Student: How does a small helical protein grip exposed strands and loops where greasy side chains sit among acidic ones?

Tutor: It has to cover the hydrocarbon without stranding the charges. That is the problem at this site on ribosome maturation factor RimM from Tissierellia bacterium. The structures and binding effects we discuss are computed, not measured.

Student: The target sequence is: MIAIGKLVKAVGLKGEIKLYPYSPEPSCYEGCQVFIDGAGYTLDQFRQHKGMGFMKLAGYETIEDIEHLIDQEVFMQRDDITLEEDEYLITELIGTSVVTEDGEKLGLIQDVLSHGGNDILVVQGQEEILIPMVAEFVTDIDLTTGIIVVRLIEGLR

The starting minibinder is: RSPEERELARLIEAGDYDGLVRFMRRFNPKLADKFKAAVEAGDEDKMERYLLVFMVMLPRYLAANQ

The predicted pose of the binder on its target:
């Protein structure tokens, strides 16, 4: 089960719910199964606007129908998630080893601070280091070996 | 410089930590929470590092909104 986002609030009067997505392009599609607080739901509609998601659950048509779901996380089965080659799941980054281009081990990824497809790696070794996940700093990502290669600048450590 | 970059510079110059937290939260709530915790702990090294990371990211956040 992979968390794809958090339900933030009702939108309108017909049971639409605003989703804060944990990744830049959540793998939500019409007819897929989502899980909220251990219960399964069928996704009727999903749309995106300005980095936020908006979902309708089949059979949930009023604010009263969905108000208990607010502030809950939405999960999907990993098998239902399709990723492009250069995409990743945040949960798959956790525990990955981070090294410099010279081979110095910086630590393991403990968290990813995500917003709108612009992620920051939280790396914990002897000390905590935050590394923007951008091409200037992250030069290689190999999740099959569990290694991410970075290039640091002055002040990041 | 964008209006957002000028506002950030003004907040830094003023030492307005509450303003910086609110500004950072507009773009990355989790990073803002880490910065706030560093401020509350008086951890100047973490404050500087988190702010540097935010300054690196701000142009990218602004570009994504176009």

Tutor: Mutations are always in the binder, and residues numbered above 100 are always the target's. Each round is compared with the parent, the best design so far.

Student: V56, in helix 4, rests against target P132 and F137. Does V56I help or hurt?

Tutor: It helps, by prediction, and joins the parent. I56 keeps F137, though it and V53 lose touch with P132 here. Extra hydrocarbon may suit this greasy patch, but the contacts don't explain the gain.

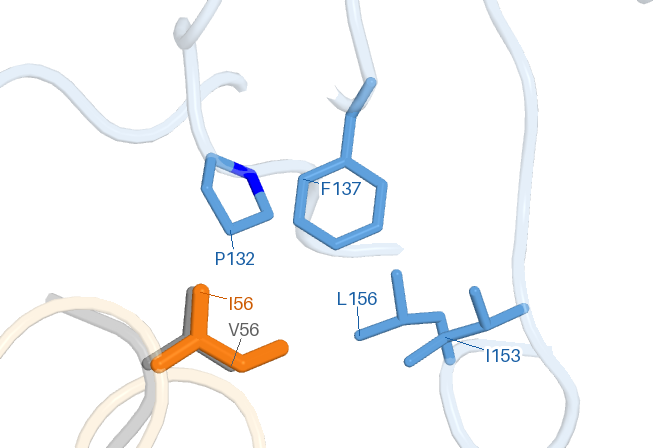
V56I near P132, F137 and L156, with the old side chain gray, the new one orange and target residues blue. Each close-up shows one of several predicted models, with close polar atoms joined by dashes; the text goes by what most predictions agree on, which may be fewer bonds.

Student: K30, in helix 3, leans on target L113. Would K30E hurt binding?

Tutor: No, likely no real effect, so the parent stays. E30 still touches L113, and sitting near the like charge of D111 has no evident cost.

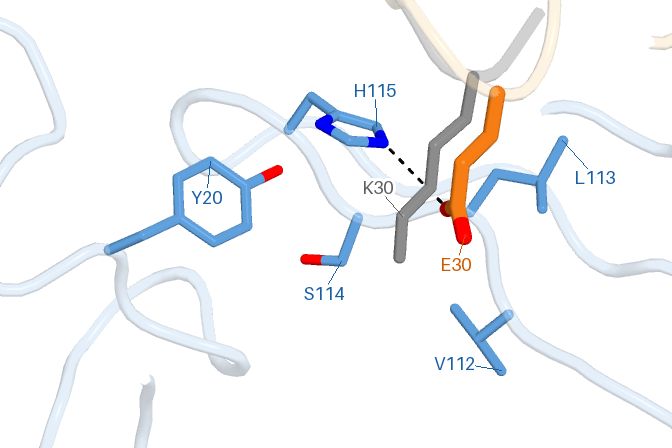
K30E beside target V112, L113 and S114.

Student: Nearby K34 touches L113 and forms a salt bridge with E128. Does K30R+K34Y leave binding unchanged?

Tutor: No, predicted binding goes up, and both carry forward. R30 keeps L113, pairs with D111 and hydrogen-bonds to the V112 backbone. Y34 spreads across L113, V122, E128 and L130. The broad ring and the arginine's polar bonds could each contribute.

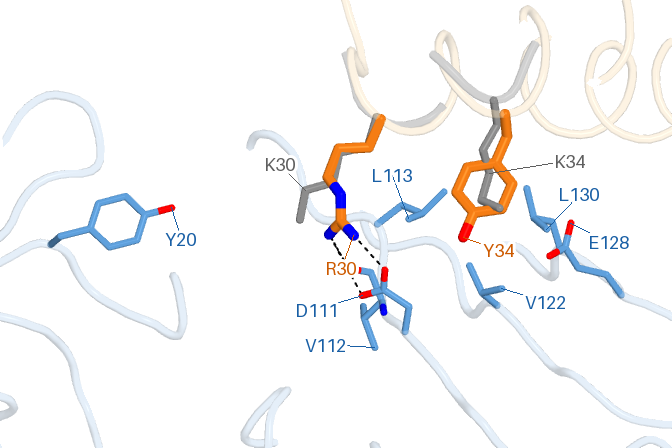
K30R+K34Y with target D111, L113, V122, E128 and L130.

Student: Loop residue N28 touches H115, while R60 in helix 4 meets V134 and pairs with E136. Does N28F+R60L help or hurt?

Tutor: Neither, in the prediction. F28 moves to N118, and L60 only grazes N118 and V134. The lost salt bridge seems dispensable, unless F28 compensates.

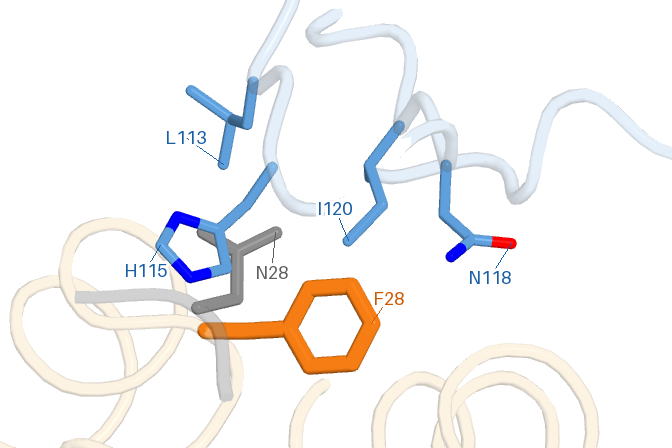
N28F near target H115 and N118.

Student: P29 contacts H115 from helix 3, and Y61 contacts N118 from helix 4. Would P29V+Y61R hurt?

Tutor: Yes, it's predicted to hurt. R61 still reaches N118, but V29 has no lasting contact, and R49 and I56 leave L156. Losing proline's rigidity or tyrosine's ring might unsettle the fit.

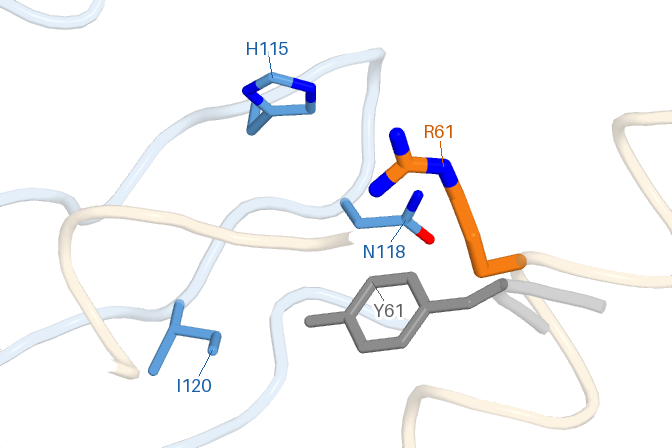
Y61R with target H115, N118 and I120.

Student: Y50, in helix 4, hydrogen-bonds to E128 and covers L130. Does Y50R+R60H, which also replaces the E136 partner, leave binding unchanged?

Tutor: Yes, essentially unchanged in the model. R50 keeps L130 and makes a salt bridge to E128, plausibly an even trade. H60 keeps V134, and again the E136 pairing seems optional.

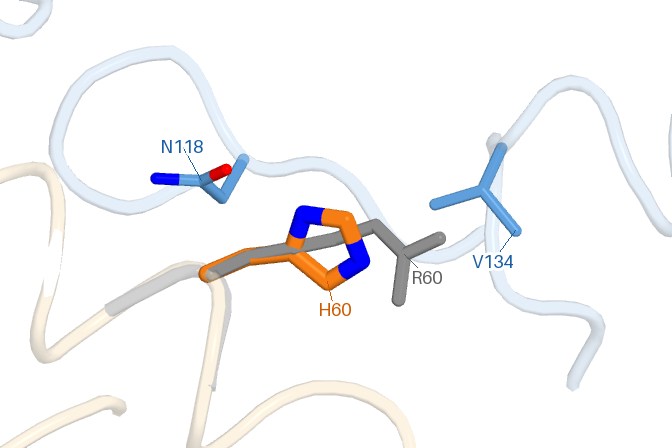
R60H near target N118 and V134, with the old binder laid onto the new pose.

Student: V53, in helix 4, nestles among I120, L130 and P132, and Y34 spans L113 through L130. Does Y34F+V53A help or hurt?

Tutor: It hurts predicted binding. F34 retains the tyrosine's partners, whereas A53 reaches only P132. I suspect a gap in the hydrophobic center, though the missing hydroxyl could matter too.

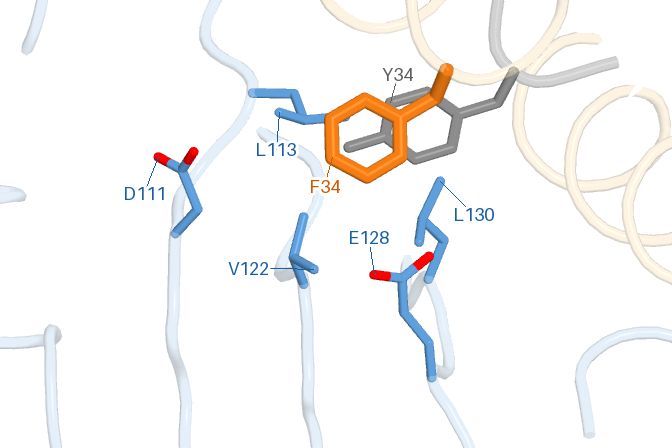
Y34F against target L113, V122, E128 and L130.

Student: M47 and E48, in helix 4, have no persistent target contact. Would M47I+E48R hurt?

Tutor: No, it should help, actually, and both enter the parent. Neither new residue settles on the target, but K46 gains a salt bridge to E128 and L31 regains L113. The effect may be indirect, through helix positioning or a more positive charge near an acidic surface.

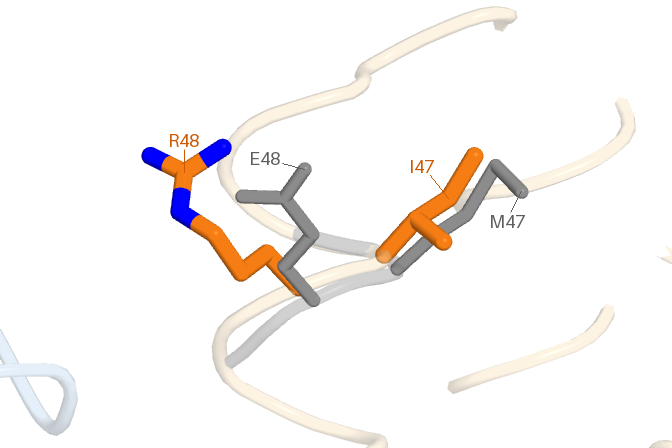
M47I+E48R, with no target residue close enough to draw.

Student: R49, in helix 4, hydrogen-bonds to the E128 backbone and lies along L156 and R157. V53 sits on I120, L130 and P132. Does R49W+V53M leave binding unchanged?

Tutor: No, predicted binding drops sharply. W49 bonds to the L130 backbone and touches F137 and L156, while M53 keeps valine's partners. But E128 loses its links to positions 46, 49 and 50. Perhaps the added bulk displaces that polar network.

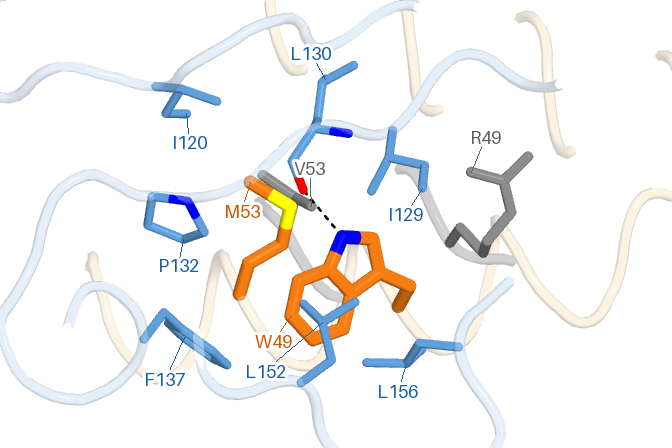
R49W+V53M among target I120, L130, P132, F137 and L156.

Student: Y50 holds E128 and L130, and P59 in helix 4 has no regular partner. Does Y50S+P59R help or hurt?

Tutor: Neither, as modelled. S50 merely brushes L130, and R59 finds no partner. Y34 picks up a hydrogen bond to E128, which may offset the loss.

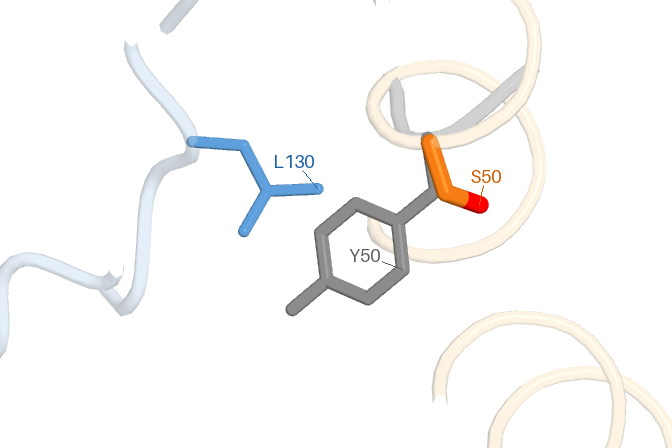
Y50S beside target L130, with the old binder laid onto the new pose.

Student: M57, in helix 4, lies against N118, I120 and P132. Would M57Q hurt?

Tutor: Yes, binding is expected to weaken. Q57 keeps I120 and P132 but loses N118. Glutamine is similar in length, so the likely cost is a polar amide against nonpolar surface.

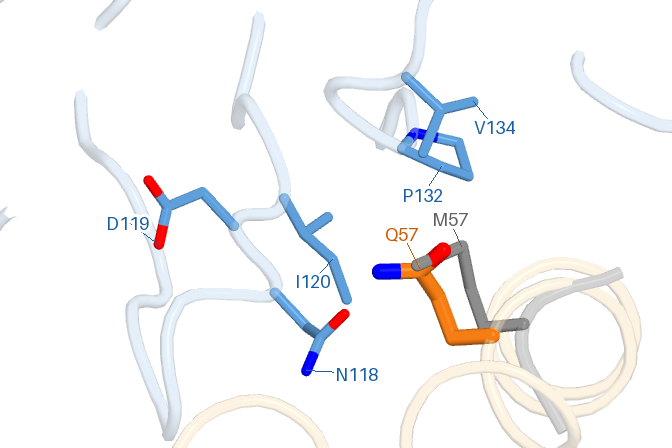
M57Q near target N118, I120 and P132.

Student: A63, late in helix 4, makes no stable contact. Does A63E leave binding unchanged?

Tutor: Yes, the prediction hardly moves. E63 doesn't engage the target either, so its charge probably stays in water.

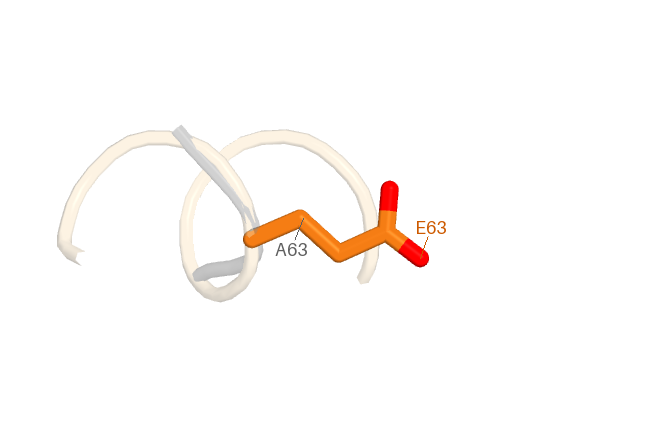
A63E, with no target residue within drawing range.

Student: A9 in helix 1 is off the interface, and A64 in helix 4 skims N118. Does A9R+A64E help or hurt?

Tutor: Neither, computationally. R9 stays clear, and E64 hydrogen-bonds to N118. An exposed hydrogen bond often gains little because it replaces bonds to water.

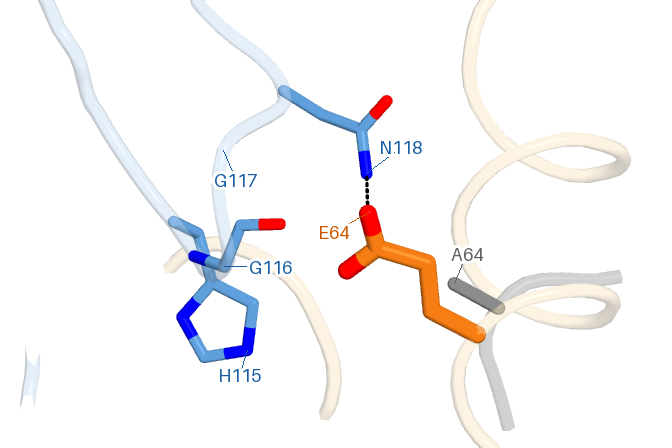
A64E near target H115 and N118.

Student: Y61 now touches H115 and N118, with A64 just brushing N118. Would Y61F+A64S hurt?

Tutor: No, likely no real effect. F61 keeps N118 but loses H115, S64 hydrogen-bonds to N118, and N28 gains a bond to the L113 backbone. These peripheral changes may balance out.

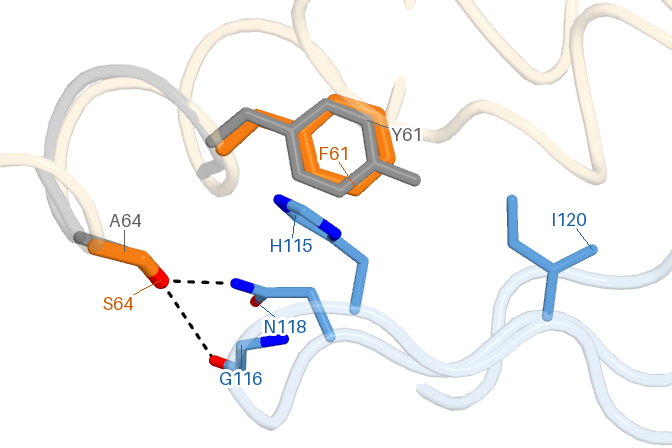
Y61F+A64S beside target H115, N118 and I120.

Student: L52, in helix 4, meets loop residues G155 and L156, while Y34 covers L113, V122, E128 and L130. Does Y34V+L52W leave binding unchanged?

Tutor: No, computed binding falls a long way. V34 retains only L113. W52 adds F137 and I153, but I56 loses P132 and L156, and the K46 salt bridge breaks. Valine may uncover the strands while tryptophan crowds its neighbors.

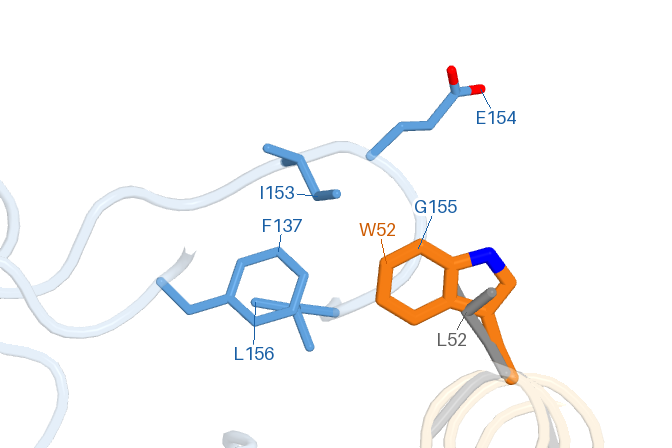
L52W with target F137, I153, G155 and L156.

Student: R30 engages D111, V112 and L113, beside Y34's broad patch. Does R30Y+Y34M help or hurt?

Tutor: It hurts, according to the model. Y30 touches the target's Y20, L113 and S114 but lacks arginine's polar bonds. M34 keeps only L113 and L130, and K46 again loses E128. Reduced coverage at 34 is a plausible cause, though the mutations aren't separated.

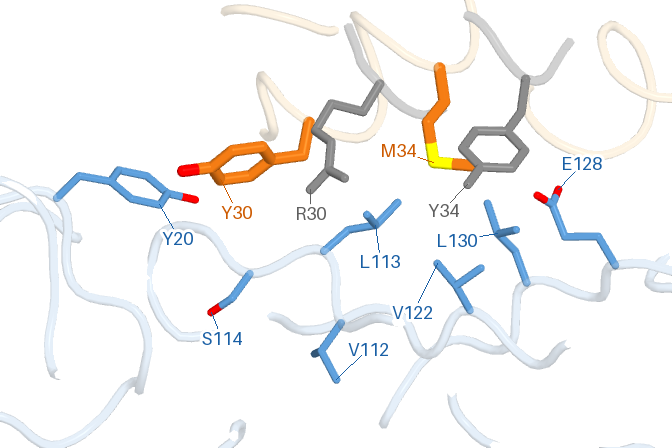
R30Y+Y34M near target Y20, L113, S114, V122 and L130.

Student: Y50 contacts E128 and L130, and L52 contacts G155 and L156. Would Y50I+L52I hurt?

Tutor: Yes, weaker binding is predicted. I50 scarcely reaches L130, I52 keeps only G155, Y34 loses L130 and I56 loses L156. Since position 50 accepted arginine and serine in other pairs, I suspect leucine's shape at 52 matters, though isoleucine could fit poorly at either.

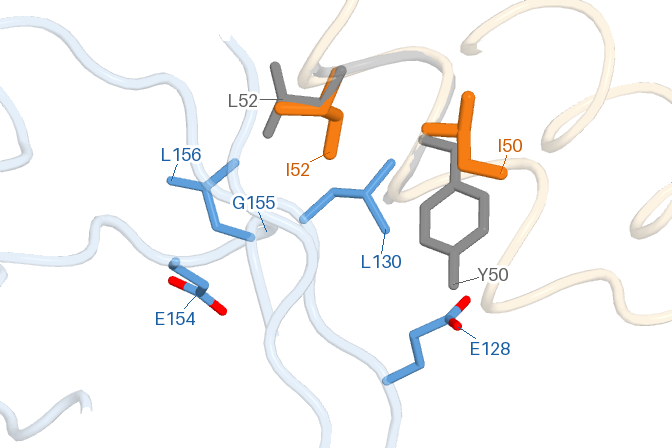
Y50I+L52I with target E128, L130, G155 and L156.

Student: Which design comes out best overall?

Tutor: The one carrying K30R+K34Y+M47I+E48R+V56I. It is predicted to bind far better than the start, with a confidently modelled interface.

Its sequence is: RSPEERELARLIEAGDYDGLVRFMRRFNPRLADYFKAAVEAGDEDKIRRYLLVFMIMLPRYLAANQ

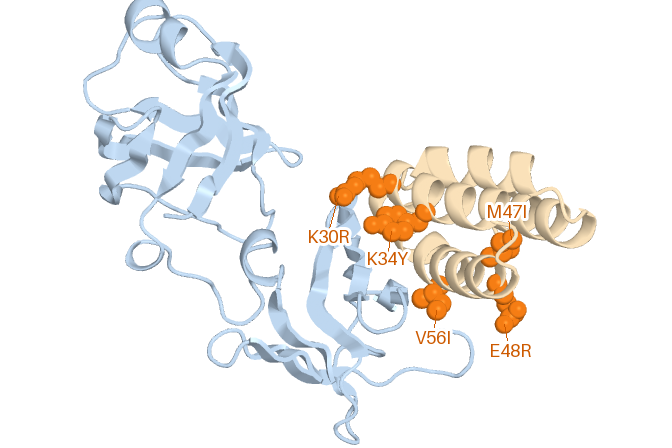
The final complex, with the target pale blue, the binder pale orange and side chains that differ from the start as orange spheres.

Student: So what does this target want from a binder?

Tutor: The predictions favor a closely fitted hydrophobic face on helix 4: L52, V53, I56 and M57 over the target's I120, L130, P132, F137 and L156. From helix 3, they favor tyrosine at 34 across L113, V122 and L130, paired with arginine at 30 reaching D111.

Around target E128, they favor basic side chains and hydrogen-bond donors, with K46 and R49 in contact and I47 and R48 alongside. Positions 50, 60, 63 and 64 look more forgiving.

They argue against a polar amide at 57, and against combinations that shrink 34 or 53, put tryptophan at 49 or 52, or replace P29 and Y61 together. Most of that evidence comes from paired mutations, so it says more about which patches to preserve than about any single residue.